# Designing a minibinder against a bacterial DUF309 domain-containing protein

Target sequence: MSVQPPFDPAAAHRWFSGDFFNRVWEYLEKNDRSCEDSEKMLSLAHASLAHWRLREDATPQNFSIGYWQVSRVYAVLGMAELAHRYGVLSLHAAENEPPFYRAYAHEAIARAAQVGGDDATRMEHLEKARALLDEIEDDEERALLEPDLSELAS

Starting binder: MSPEERARRVLATLESLARRALRALEDPEARRRAGPNFAENFRRYLEEAREEGGRDTRAFLKLAHLARRAYFGMGGLFDPEERR

This is the structural model for those sequences.
């Protein structure tokens, strides 16, 4: 039997899944990330996802967004194949979820394709995301998604 | 709806989200979880986007990015169940 840590691991997973996710955004916002910044960003995104995986209360919507963030991190780092892999994982997690989550998974795949220079895949998934955008009734969800899709159309 | 009208509606919604996020950040715990400079960046990009008219500008895209961060990620500041 392993020694128990001097804290509650379940509470740690709940805390760090969100905390590390939030910290990634700080790096995503930088205009000129150093190599060290890029490694920190990647570490935080995967660490956040690991904590989500260890939470007993994690939902498909949580994984959809967690995979989406990892996909976005790889996309900004220019790593098209890994960005695509995590976009597909995001889409899988969103399979039975509201259109907002499915649309963002398609956005992730389209962005990965843009990084890889695959215009056919970019347009295919952009069109799927736009069709799902039309199904979104919540104005806030639409307002978050529209600028991301507009950026991918160019 | 014209592209210009669509952009104005998106901006208005992002402004509403930004104001809600800034109110939530009056709580010191929320500020700690959001990290440094978040509130200041929100205020800056909101002001710049309003001055530029909000369509397809760097400030508009930065504001959308921060709004997205707040909506998804600030430890559930906009999702009451995440705060419990």
């Amino acid at each position: 039997m392993s020694v128990q840590p001097p804290f509650d691991p379940a509470a740690a997973h709940r805390w760090f899944s969100g905390d590390f996710f939030n910290r990634v955004w700080e790096y995503l916002e930088k205009n000129d990330r150093s190599c060290e910044d890029s490694e920190k960003m990647l570490s935080l995104a995967h660490a956040s996802l690991a904590h989500w995986r260890l939470r007993e209360d994690a939902t498909p919507q949580n994984f959809s967004i967690g995979y989406w963030q990892v996909s976005r991190v790889y996309a900004v780092l220019g790593m098209a194949e890994l960005a695509h892999r995590y976009g597909v994982l995001s889409l899988h997690a969103a399979e039975n979820e509201p259109p907002f989550y499915r649309a963002y998974a398609h956005e992730a795949i389209a962005r990965a394709a843009q990084v890889g220079g695959d215009d056919a895949t970019r347009m295919e998934h952009l069109e799927k995301a736009r069709a799902l955008l039309d199904e979104i009734e919540d104005d806030e969800e639409r307002a978050l998604l529209e600028p991301d899709l507009s950026e991918l159309a160019s | 709806m014209s592209p210009e009208e669509r952009a104005r509606r998106v901006l208005a919604t992002l402004e509403s989200l930004a104001r809600r996020a800034l109110r939530a950040l009056e709580d010191p715990e929320a500020r700690r979880r959001a990290g440094p400079n978040f509130a200041e960046n929100f205020r800056r990009y909101l002001e710049e986007a309003r001055e530029e008219g909000g369509r397809d500008t760097r400030a508009f895209l930065k504001l959308a990015h921060l709004a997205r961060r707040a909506y998804f990620g600030m430890g559930g500041l906009f999702d009451p169940e995440e705060r419990r």

Every structure and outcome here is a computer prediction, and none has been confirmed by experiment.

## Helix 4 and the loop that follows it

Q: Is N41V+G73D+G75K predicted to outperform the starting design at binding?

A: No, it underperforms badly, with no reliable docking arrangement. In the starting binder, the G73 backbone hydrogen-bonds to target N22, while G75 and N41 only graze the target. Charged side chains may fit poorly in this loop, but their effect cannot be separated from N41V. The starting design remains the current lead.

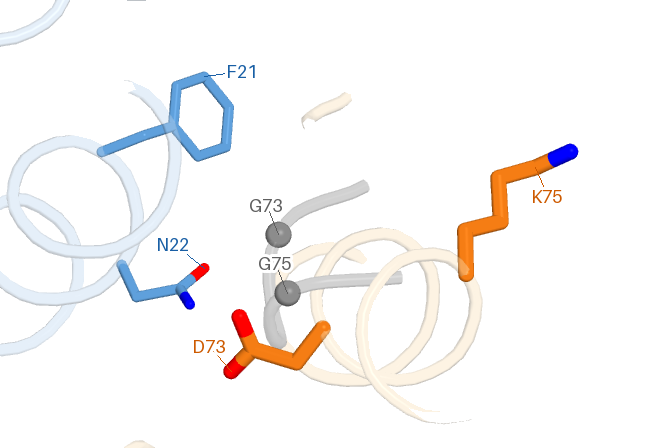
G73D and G75K are overlaid on the earlier pose near target F21 and N22, with old side chains gray, new ones orange and target residues blue. These views use one predicted model apiece and draw its polar contacts as dashes; only those that persist from model to model count as bonds in the text.

Q: Does R68P+R69V show enhanced predicted affinity over the current lead?

A: No, it is greatly diminished, and the binder's placement becomes uncertain. Binder R68 lies against target W25, W68, Y104 and L144 and forms a salt bridge with D148, while binder R69 pairs with target E29. The substitutions remove both charges, and proline probably disrupts helix 4 as well.

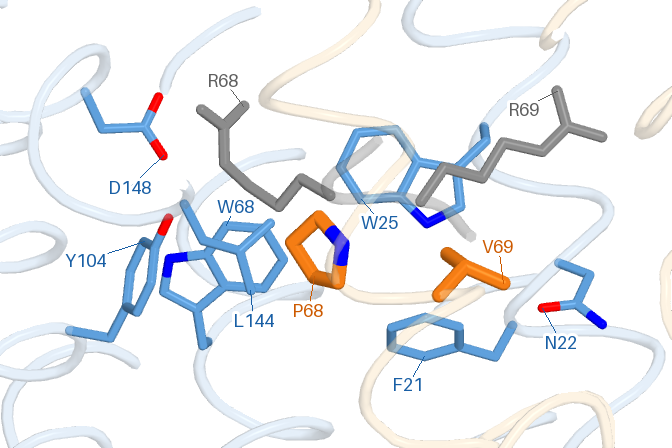
R68P and R69V are shown with target W25, W68, Y104 and D148.

Q: What happens to predicted binding if we go with S16R+G73N+M74Q?

A: It improves, and this variant becomes the current lead. Where binder M74 merely brushed target N22, Q74 nestles among target F21, W52, N62 and I65, hydrogen-bonding to the side chain and backbone of N62. Glutamine plausibly suits a pocket with both greasy walls and polar partners. Binder R16 adds a salt bridge to target D139, while N73 gives up the glycine's bond to target N22. The gain belongs to the set.

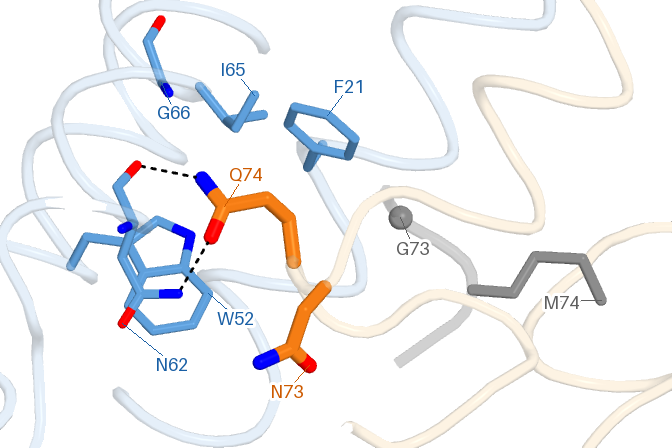
M74Q and G73N are shown near target F21, W52, N62 and I65, with the old binder overlaid on the new pose.

## Helices 1 and 4 along the target's acidic stretch

Q: Is V10H+T13S expected to bind better than the current lead?

A: Yes, it outperforms it and takes over. Binder H10 keeps valine's contact with target A143 and adds a hydrogen bond to E146. The smaller binder S13 stays against target D139 and E140 but leaves A143. Nearby salt bridges reshuffle, with binder R9 gaining one and R6 and R16 losing theirs, so the cause is hard to locate.

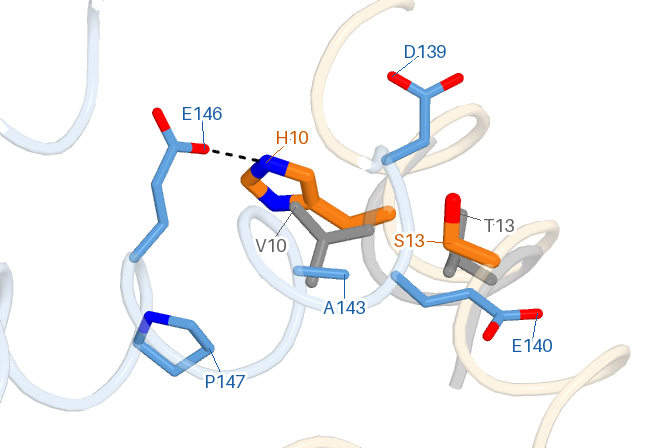
T13S and V10H are shown with target D139, E140, A143 and E146.

Q: Is predicted affinity enhanced by H10V+F60L+H65R?

A: Yes, it is enhanced, and these substitutions carry forward. Binder H65 lay against target W25, L28 and E29, whereas R65 reaches target D148 and E151. Those salt bridges probably outweigh its closeness to the target's positive R72 and R111. Binder L60 loses phenylalanine's contact with target P147. Position 10 returns to valine, so the histidine's hydrogen bond is dispensable in this combination.

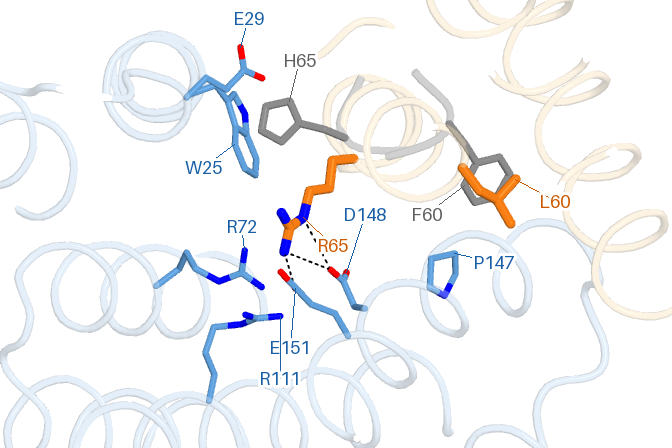
H65R and F60L are shown with target W25, E29, P147, D148 and E151.

Q: How does predicted binding respond to S13D+R20L+Y71F?

A: It gets much weaker, and no convincing complex emerges. In the current lead, binder S13 touches target E140 and binder R20 pairs with it. This variant puts a negative charge beside that glutamate while removing its positive partner, a likely source of repulsion. Binder F71 also lacks the hydroxyl with which tyrosine can bond to target E141.

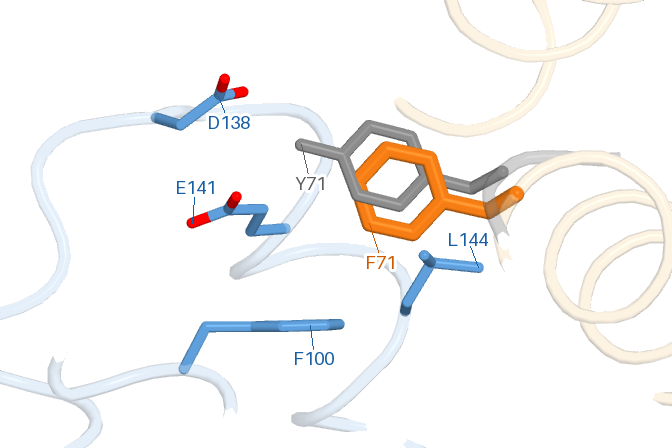
Y71F is shown with target F100, E141 and L144.

## The aromatic patch and its surroundings

Q: Does L61R+Q74F+E81P outperform the current lead in predicted binding?

A: No, it underperforms. Binder F74 still touches target F21, W52 and I65 but cannot reproduce glutamine's hydrogen bonds to W52 and N62. Binder R61 keeps only target E151 from leucine's contacts with P147, D148 and E151, and binder R65 loses its bridge to D148. Either change could explain the decline, while binder P81 hardly reaches the target.

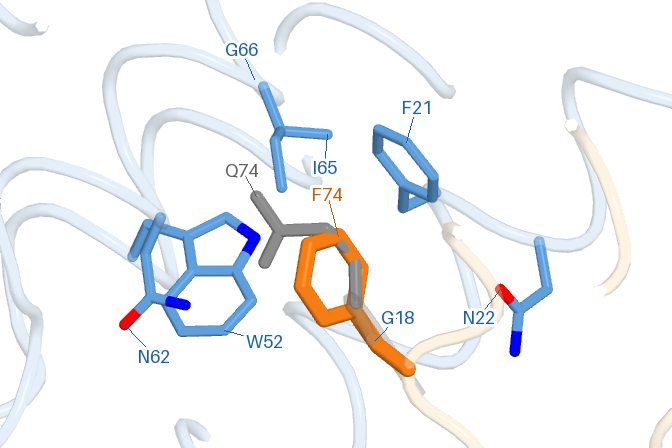
Q74F is shown with target F21, W52, N62 and I65.

Q: Does V10M+R69L+Y71R show enhanced affinity in the prediction?

A: No, it is diminished. Binder M10 extends valine's contact with target A143 to E146 and P147. Binder L69 gains contact with target F21 but forfeits the salt bridge to E29. Binder R71 pairs with target E141, though it may cover F100 and L144 less well than an aromatic ring. New contacts need not repay the ones they replace.

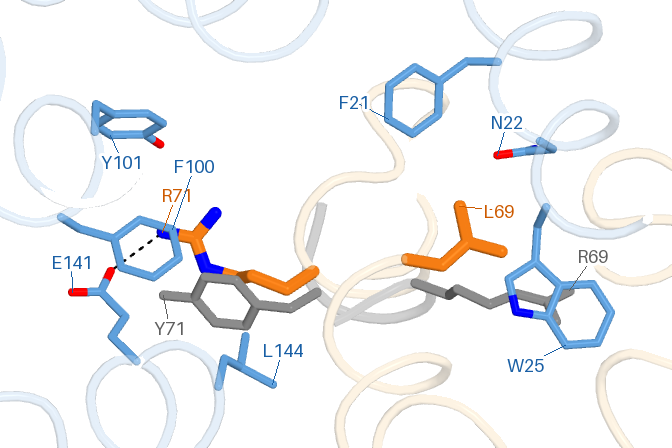
Y71R and R69L are shown with target F21, W25, F100, E141 and L144.

Q: What happens to modelled binding with R33I+R69L+F72Y?

A: It gets much weaker. Binder F72 sits among target F21, W25, I65, W68, F100 and Y104, and tyrosine loses the W25 and Y104 contacts. Its hydroxyl may be unwelcome in this largely hydrophobic pocket. Binder L69 again lacks the bridge to target E29, while I33 preserves arginine's contact with target W15.

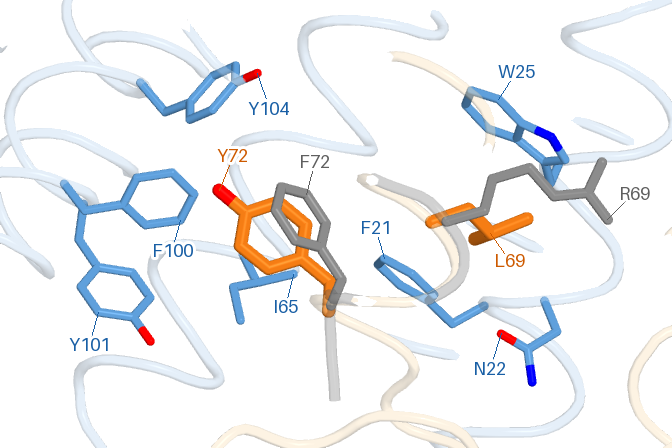
F72Y and R69L are shown with target F21, W25, I65, F100 and Y104.

Q: Is R20N+R33Y+A67S predicted to outperform the current lead?

A: No, it falls far short. Binder N20 cannot form arginine's salt bridge to target E140, and Y33 only skims target W15, where R33 rested. Binder S67, like alanine, scarcely meets target L144. Salt bridges from binder R6, R16 and R65 also disappear, suggesting a wider loosening along the acidic surface.

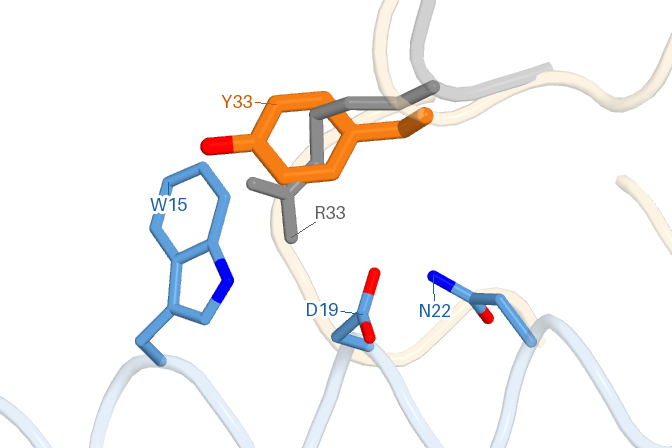
R33Y is shown with target W15, D19 and N22.

Q: Is Y71A+E81P expected to enhance affinity over the current lead?

A: No, affinity is diminished. Binder Y71 packs against target F100, E141 and L144 and hydrogen-bonds to E141, whereas alanine retains only a glancing touch on L144. Neither residue at binder position 81 steadily contacts the target, so the missing tyrosine is the likelier cause.

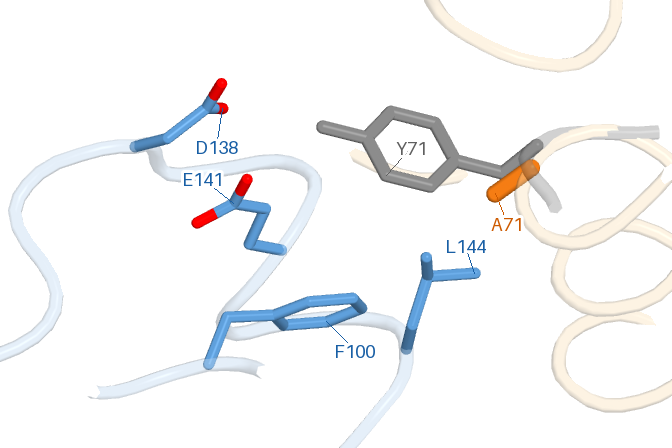
Y71A is shown with target F100, E141 and L144.

Q: What is predicted for binding if we go with R65H+Q74R?

A: It gets much weaker. Binder H65 makes no lasting contact, giving up the salt bridges to target D148 and E151. Binder R74 still reaches the backbone of target N62 but loses the hydrogen bond to W52. A long, charged side chain may suit this pocket less well than neutral glutamine, though the two effects are entangled.

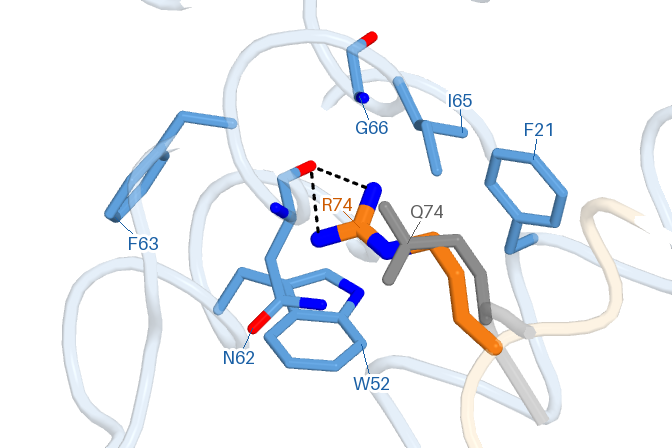
Q74R is shown with target F21, W52, N62 and I65.

Q: Does A67V+Q74Y outperform the current lead in modelled binding?

A: No, it underperforms by a wide margin. Binder V67 meets target L144 more fully than alanine does, but Y74 loses glutamine's hydrogen bonds and its contact with target F21. Binder R16 and R65 also lose bridges to target D139 and D148, so the added bulk may shift the binder.

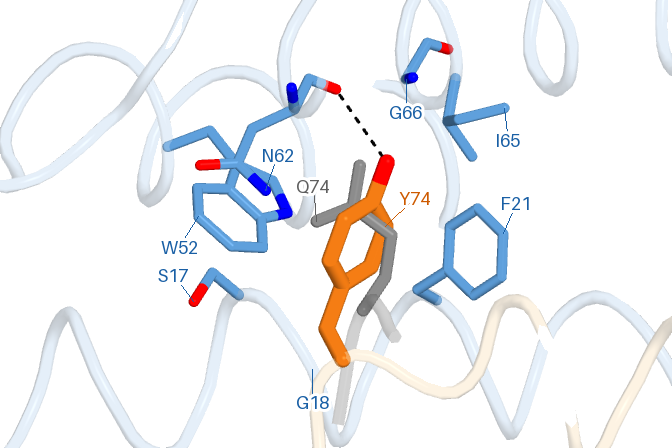
Q74Y is shown with target F21, W52, N62 and I65.

## Helix 1 and its partners across the interface

Q: Does L14D+R20L+E52S show enhanced predicted affinity?

A: No, it is sharply diminished, with no dependable binding arrangement. Binder L14 rests on target A143 and L144, so aspartate would put a charge on a hydrophobic spot flanked by acids. R20L also removes the salt bridge to target E140. Binder E52 has no regular target contact to lose.

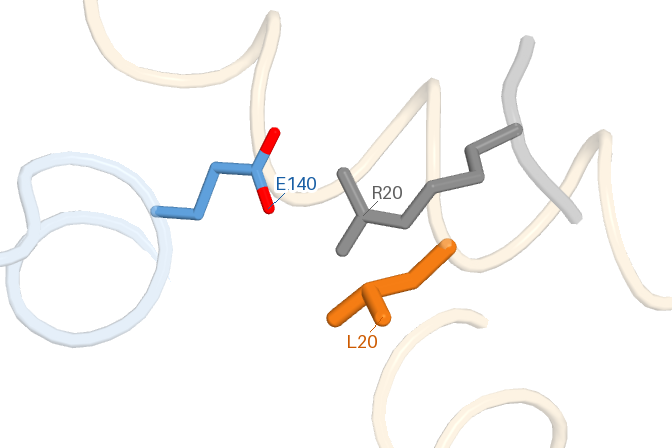
R20L is overlaid on the earlier pose beside target E140.

Q: What happens to computed binding with L14D+L61R?

A: It gets much weaker, and the binder again finds no clear position. Both leucines normally touch the target, L14 at A143 and L144, and L61 at P147, D148 and E151. The earlier variant containing L61R still docked, while neither variant containing L14D does, which casts more suspicion on the aspartate.

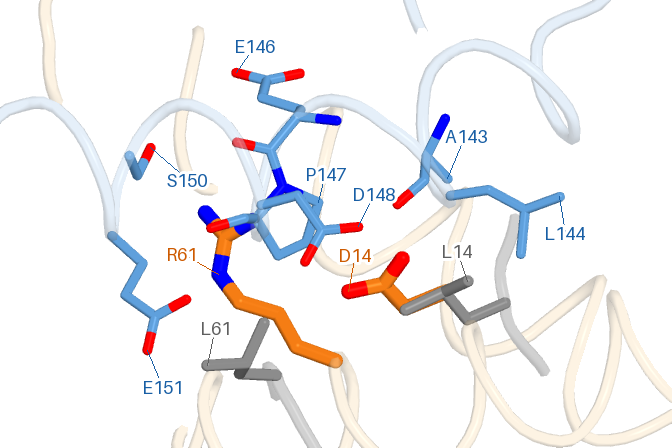
L61R and L14D are overlaid on the earlier pose near target A143, L144, P147, D148 and E151.

Q: Is R16S+Q74F predicted to bind better than the current lead?

A: No, it underperforms. Binder S16 trades the salt bridge to target D139 for a hydrogen bond to E140. Binder F74 this time has no stable contact with the target, leaving behind glutamine's interactions with F21, W52, N62 and I65. This fits a pocket that prefers a polar amide to a ring.

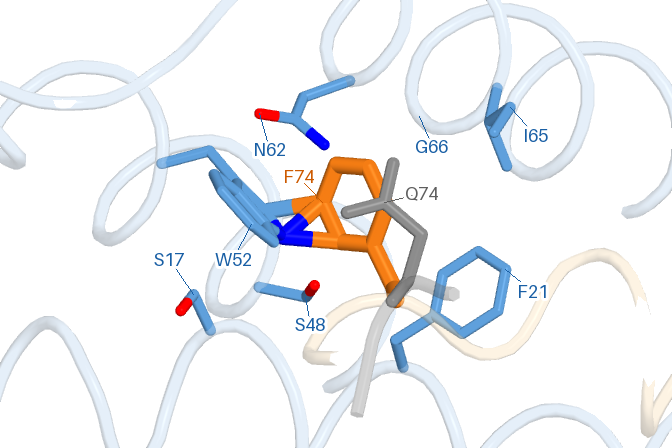
Q74F is shown with target F21, W52, N62 and I65.

Q: Does R20E+A67F+R68V enhance modelled affinity over the current lead?

A: No, it is greatly diminished, and no trustworthy complex forms. Binder E20 would face target E140 with the same charge. Binder V68 cannot pair with target D148 and is probably too short to reach W68 and Y104. Binder F67 may also crowd target L144.

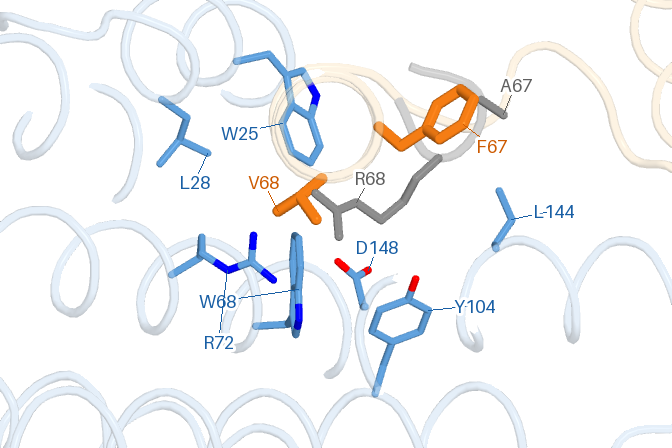
R68V and A67F are overlaid on the earlier pose near target W68, Y104, L144 and D148.

## What this target asks of a binder

The best design is the lead produced by H10V+F60L+H65R. Relative to the start, it carries T13S+S16R+F60L+H65R+G73N+M74Q, and it is predicted to bind far better, with a confidently modelled interface.

Final binder: MSPEERARRVLASLERLARRALRALEDPEARRRAGPNFAENFRRYLEEAREEGGRDTRALLKLARLARRAYFNQGGLFDPEERR

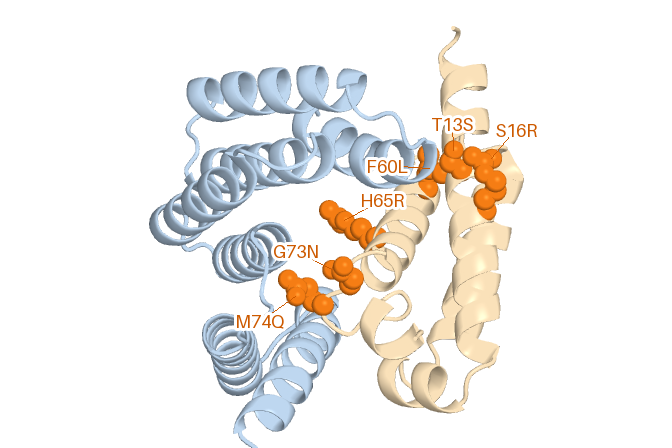
The final complex shows the target in pale blue, the binder in pale orange and side chains that differ from the start as orange spheres.

Because substitutions always come in groups, preferences at single positions are inferences. The predictions favor positive side chains facing the target's acids: binder R6 at E146, R16 at D139, R20 at E140, R65 at D148 and E151, R68 at D148, and R69 at E29.

They also favor hydrophobic packing, with binder L14 on target A143 and L144, binder L61 by target P147, and binder F72 in the aromatic pocket. At binder positions 71 and 74, tyrosine and glutamine combine packing with hydrogen bonds, the former to target E141 and the latter to target W52 and N62.

On the binder, the predictions argue against acids at 13, 14 or 20, loss of the arginines at 20, 68 or 69, proline within helix 4, anything larger than alanine at 67, tyrosine at 72, and rings or arginine at 74.